The target was an EF-hand domain-containing protein from Moorena.

Target sequence: MLSELQQRKLTRLFNLYDQQTNGVLTQADFERITDNLAAIRGWTPGSPYYDNLLAIYMRIWNGVQKFTDQNQDQQVTLDEWLTYHENVLSDTEGNEAVVNAKAAGIIFLLDSDKDDKVTLEEYRQFFQAYGIDDSQIEEIFGRFDQNNDGYIDKQEILDLVTEFYYSQDPEAPGNWIFGSY

Starting minibinder: MKGYSKEFLLAYKKVLKKERKRLKDEFKEIFDNEVGSMEGDTRLFDLAEMIFETSEKIKEINKYL

Co-folded model of the target and the binder:
């Protein structure tokens, strides 16, 4: 069973993908996020960085769609989205790799110049791609950057993504990886 | 799983668990050494899908044991 905290965070994420407020997710929603970030970063379709970004989002979409879309209409409802995550998160022995693969994708999309350090500006670009309000982004980023050196590294991102999906602590910094929920 | 004996399902489950362990071992190796690279991340997603599917098969078998 998903906790109330997990349901809130995952519902938030569903709504970020559903930018056109259709009430369902489709492949186009994930293509849109790809195109938003690529445009901000200057990555053109067909380039290696664009192709890898697109591949990451298509794997996220296909993973959810493959195991939840019972009528094969290429649409995933909020209920189906939550059911998928309940299946993934309830079997930590079998499914930790699914969460860690999502963390790997987030590491790729955050680190635009591939120096293994994510700055506030790179994080702001991520918010912009998802349409997340960035009025409190300096406070949120400050919660992640515990040593105040101005960036977060790959291990900190992995820990934050893990907290987002698994934490039952309402104070865990990873709760805010996609902004306020 | 209709039509399969318990003995067959237990043997199949054992094969699936061995394969899942192999996939998890490869995932850990790539994650520790290649996370954040294009090739590494592509393989990590492939492995995660395979691990998830294998886990779902094991769950289904358990319903009949």
């Amino acid at each position: 069973m998903l906790s109330e905290l997990q349901q809130r965070k995952l519902t938030r994420l569903f709504n970020l993908y559903d930018q056109q407020t259709n009430g369902v997710l489709t492949q186009a929603d994930f293509e849109r996020i790809t195109d938003n970030l690529a445009a901000i970063r200057g990555w053109t379709p067909g380039s290696p960085y664009y192709d890898n970004l697109l591949a990451i989002y298509m794997r996220i979409w296909n993973g959810v769609q493959k195991f939840t879309d019972q009528n094969q209409d290429q649409q995933v409802t909020l209920d189906e989205w939550l059911t998928y995550h309940e299946n993934v998160l309830s079997d930590t022995e079998g499914n930790e790799a699914v969460v860690n693969a999502k963390a790997a994708g987030i590491i790729f999309l955050l680190d635009s110049d591939k120096d293994d350090k994510v700055t506030l500006e790179e994080y702001r670009q991520f918010f912009q791609a998802y349409g997340i309000d960035d009025s409190q982004i300096e406070e949120i980023f400050g919660r992640f950057d515990q040593n105040n050196d101005g960036y977060i590294d790959k291990q900190e991102i992995l820990d934050l993504v893990t907290e987002f999906y698994y934490s039952q602590d309402p104070e865990a910094p990873g709760n805010w990886i996609f902004g306020s929920y | 799983m209709k039509g399969y004996s318990k003995e067959f399902l237990l043997a199949y489950k054992k094969v699936l668990k061995k394969e899942r362990k192999r996939l998890k071992d490869e995932f850990k190796e790539i994650f520790d050494n290649e996370v954040g690279s294009m090739e590494g991340d592509t393989r990590l997603f492939d492995l995660a899908e395979m691990i998830f599917e294998t886990s779902e098969k094991i769950k289904e078998i358990n319903k009949y044991l």

All structures and binding effects below were inferred from computed models of the complex, not measured.

The first mutant, F31S+E49D, was compared with the starting design as the reference. Binder F31 had rested against target N100, A104 and L158, and E49 had paired with target K66. Together, the mutations were predicted to impair binding. The complex could not be modelled reliably, but serine probably left a nonpolar patch uncovered, and the shorter aspartate may have reached the lysine less easily.

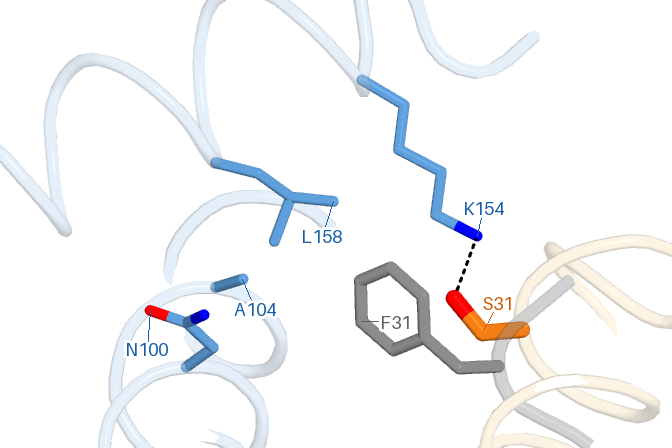
F31S, with the old side chain in gray, the new one in orange, and target N100, A104, K154 and L158 in blue. Only one of the repeated predictions is pictured each time, with dashes for its possible hydrogen bonds; only those that persist from model to model count as bonds in the text.

T42W+F45D changed a threonine that grazed target N52 and R59 and a phenylalanine lying across target I56, R59, A101 and G105. Following these mutations, predicted binding was reduced. No dependable binding mode emerged; a charge in the ring's place or crowding by tryptophan could have been responsible.

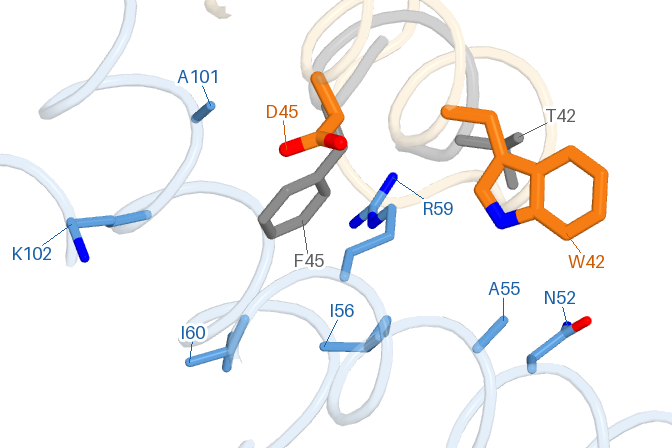
T42W+F45D near target N52, I56, R59 and A101.

F45I+I51L replaced the same ring, along with an isoleucine touching target A97. The pair was a setback for modelled binding. The binder's placement was again uncertain, which hinted that side-chain shape mattered at one or both positions, since both had stayed hydrophobic.

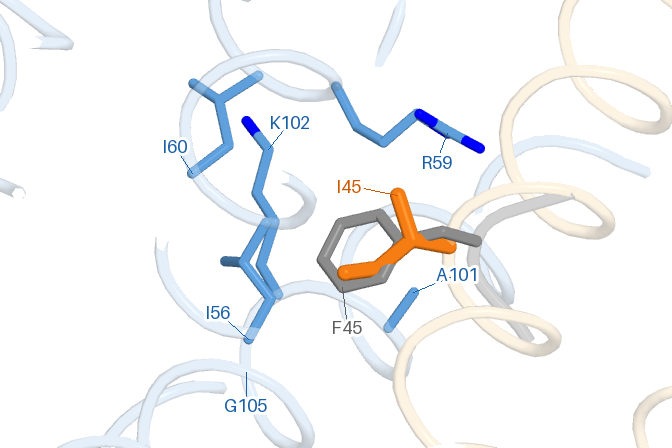
F45I near target I56, R59, A101 and G105.

T42S+D46E altered the lightly engaged binder T42 and an aspartate salt-bridged to target R59. With both introduced, the complex was predicted to be about as tight as before. Binder S42 only brushed target R59 and E46 had no lasting partner, suggesting that this bridge contributed little.

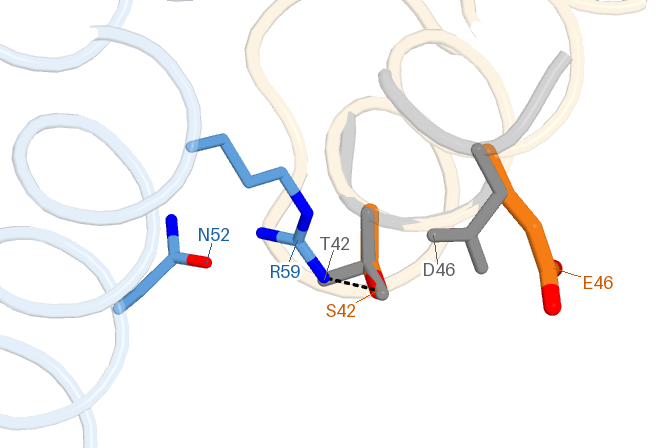
T42S+D46E beside target N52 and R59.

D41L+E53D replaced an aspartate lying against target A104 and a glutamate that just reached target K66. Against the reference, this mutant was predicted to bind far more tightly, and it became the new reference. Binder L41 nestled among target I56, A104, G105 and F108, while D53 made no stable contact. Nearby, binder M38 shifted onto target I56, and E49 gained a salt bridge to target R59. Leucine probably suited this nonpolar patch better than a carboxylate, which is costly to strip of water, though the mutations were not tested separately.

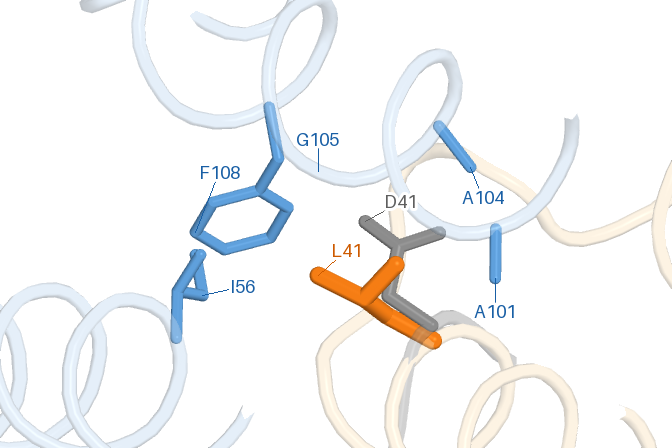
D41L among target I56, A101, A104, G105 and F108.

V35L+F52I changed a loop valine touching target A104 and K154 and a helix 2 ring touching target F67, N95 and V98. In this binder, the mutations impaired computed binding. L35 added target I107, but I52 did not reach target F67. Binder F27 also lost target A97, and S55 lost target G94. The altered shapes may have disturbed neighbouring packing.

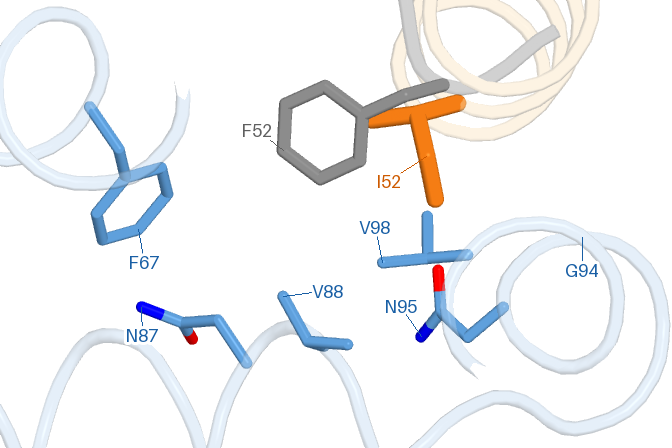
F52I near target F67, G94, N95 and V98.

F52T+D53E replaced that same ring and restored glutamate at binder position 53, where aspartate had lacked a partner. Predicted binding was enhanced afterwards, and both mutations were carried into the reference. T52 hydrogen-bonded to target N95, binder R20 and K24 gained salt bridges to target E93, and E53 stayed unengaged. The target's N95 amide seemed to prefer a small polar partner to a hydrophobic one.

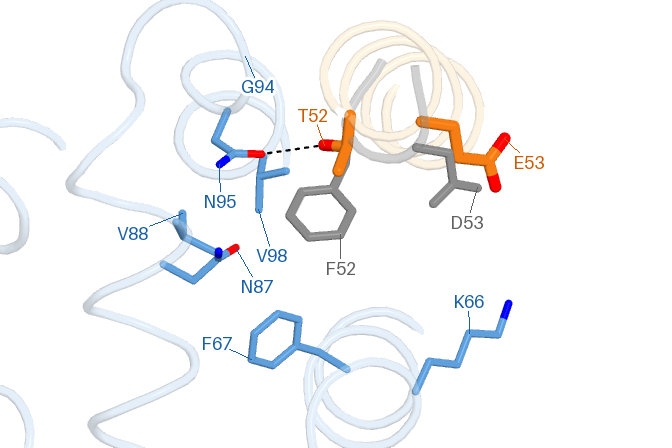
F52T+D53E near target K66, F67, N95 and V98.

F27M+G36V exchanged a ring covering target A97, N100 and A101 and a loop glycine skimming target F108 and K114. This was a large setback for predicted binding. M27 kept only target A97. V36 reached target A104, I107, F108 and D116, but binder V35 lost the first two of these. Reduced coverage by helix 1 and a rearranged loop were both plausible causes.

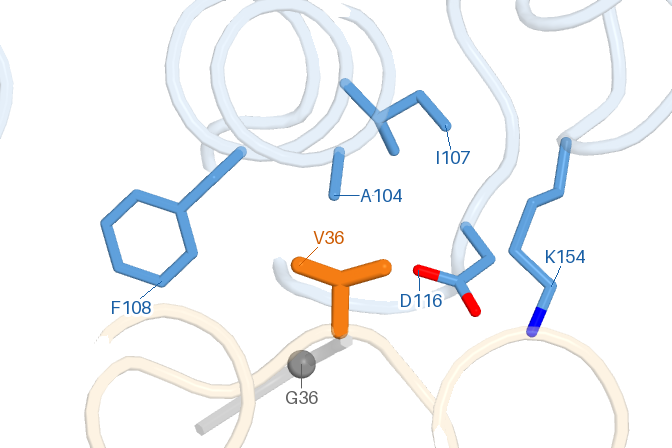
G36V near target A104, I107, F108 and D116.

D32E+M38N changed an aspartate whose backbone hydrogen-bonded to target K154 and a methionine resting on target N52, I56 and F108. With these mutations, the modelled complex was much weaker. E32 kept the backbone bond, while N38 hydrogen-bonded to target N52 but gave up target I56 and F108. The new bond probably could not repay the lost hydrophobic contact.

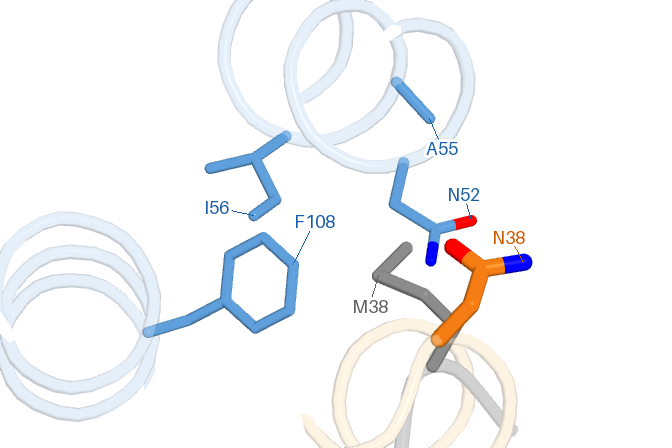
M38N beside target N52, A55, I56 and F108.

S37M+A48W enlarged a loop serine at the edge of target F108 and an alanine seated against target A97 and V98. Compared with the reference, the mutant was expected to bind far more weakly. M37 remained peripheral and W48 added target A101, but binder K24, F31 and M38 each lost an interaction. Tryptophan may have wedged apart closely fitted helices.

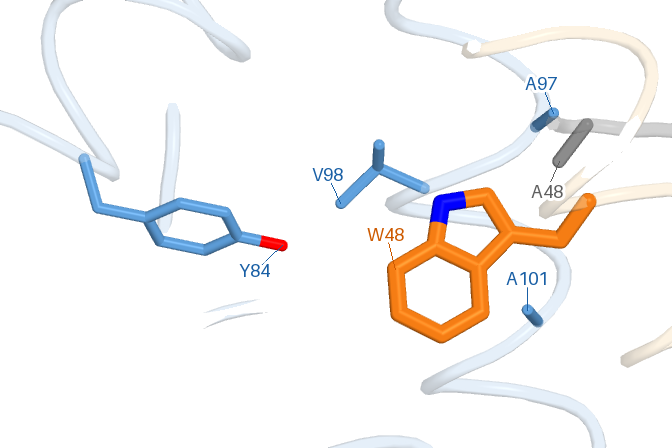
A48W against target Y84, A97, V98 and A101.

D25E+T42S changed an aspartate with no regular target partner and a threonine in faint contact with target R59. The pair had essentially no effect on predicted binding and was not kept. E25 remained free, and S42 hydrogen-bonded to target R59, perhaps merely replacing a bond to water.

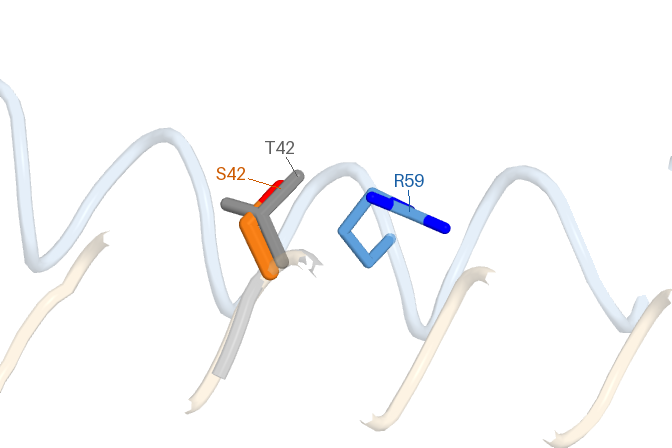
T42S beside target R59.

F27I+I51E replaced the ring over target A97, N100 and A101 and an isoleucine now only grazing target G94 and A97. Following the change, computed binding was sharply reduced. I27 lost target A101, E51 pressed against target G94 and A97, and binder T52 lost its hydrogen bond. The smaller side chain at 27, a charge against nonpolar surface at 51, or both could explain this.

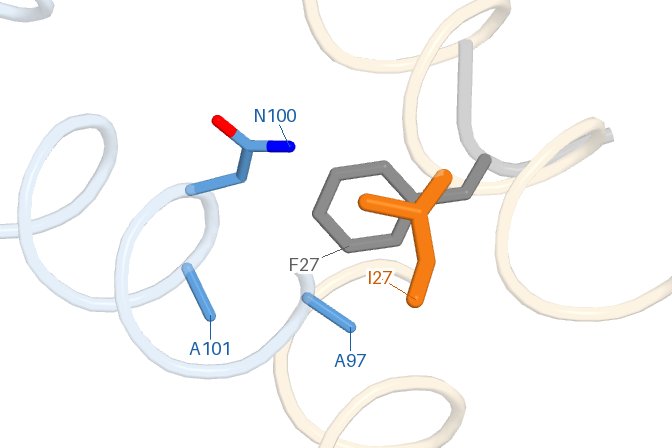
F27I over target A97, N100 and A101.

D32E+F45E changed the residue backbone-bonded to target K154 and the ring now lying on target R59 and A101. In the models, this was a major setback for binding. E32 retained its bond, and E45 formed a salt bridge with target R59 but left target A101. An ion pair appeared to be a poor substitute for aromatic packing, although D32E was never assessed alone.

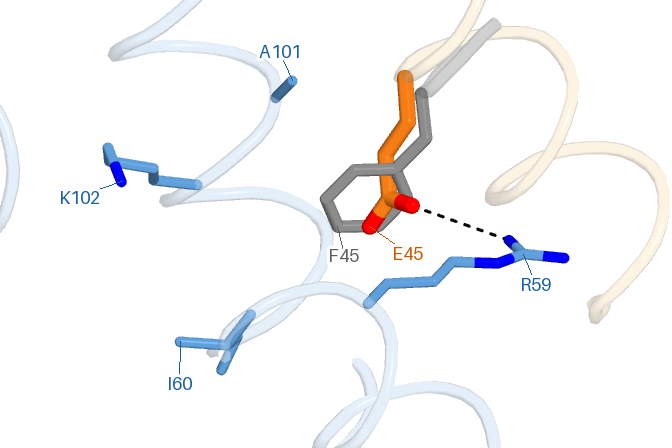
F45E near target R59, I60, A101 and K102.

T52S+S55N changed the threonine hydrogen-bonded to target N95 and a serine resting on target G94. Once they were introduced, the predicted complex was tighter, and this mutant became the reference. S52 preserved its bond, while N55 stayed against target G94 and added a hydrogen bond to target D91. Asparagine's longer reach may have helped, as may the smaller residue at 52.

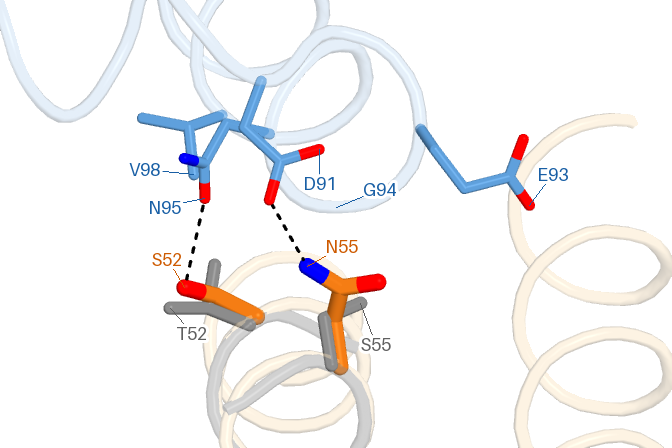
T52S+S55N near target D91, G94 and N95.

K24Y+A48I replaced a lysine holding both the backbone and side chain of target E93, and the alanine facing target A97 and V98. Relative to the reference, the mutant was predicted to bind much more weakly. Y24 lay on target A97 instead, I48 touched target A97 and A101, and binder M38, L41 and F45 each lost a contact. The missing charge pair and extra bulk at 48 were both likely contributors.

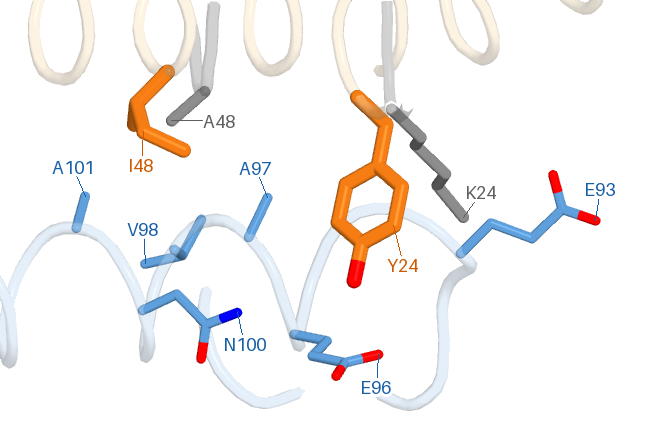
K24Y+A48I near target E93, A97, V98 and A101.

The best design overall carried D41L+F52S+S55N relative to the start. Its interface was modelled with confidence, and its predicted binding was far better.

Final sequence: MKGYSKEFLLAYKKVLKKERKRLKDEFKEIFDNEVGSMEGLTRLFDLAEMISETNEKIKEINKYL

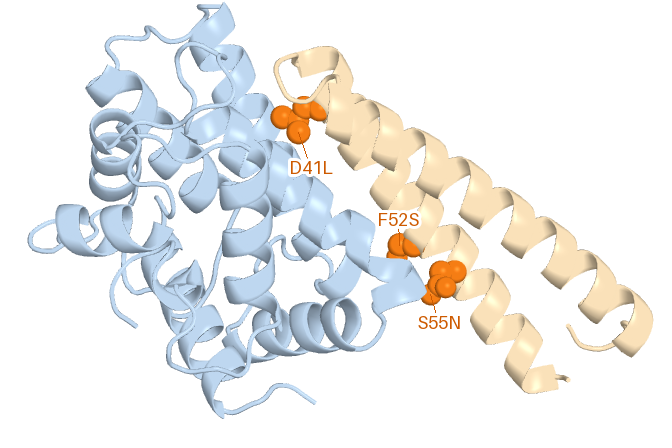
The final complex, with the target in pale blue, the binder in pale orange, and the D41L, F52S and S55N side chains as orange spheres.

Overall, the predictions favored a hydrophobic core with polar edges. In the core, binder F27, F31 and F45 laid aromatic rings around target A97, A101 and A104, and V35 met target I107. Nonpolar M38 and L41 covered target I56 and F108, while a small A48 fitted against target A97 and V98. At the edges, the models favored basic R20 and K24 opposite target E93, a small hydroxyl side chain at 52 for target N95, and N55 and K59 beside target D91. Binder D46 and E49 paired with target R59, though conservative changes at 25, 42 and 46 were tolerated.

Because mutations came in pairs, individual effects remained inferences. With that caveat, the predictions argued against replacing the binder's three core rings, placing polar or charged groups at 38, 41, 45 or 51, and adding bulk at 36 or 48, even where doing so created new contacts.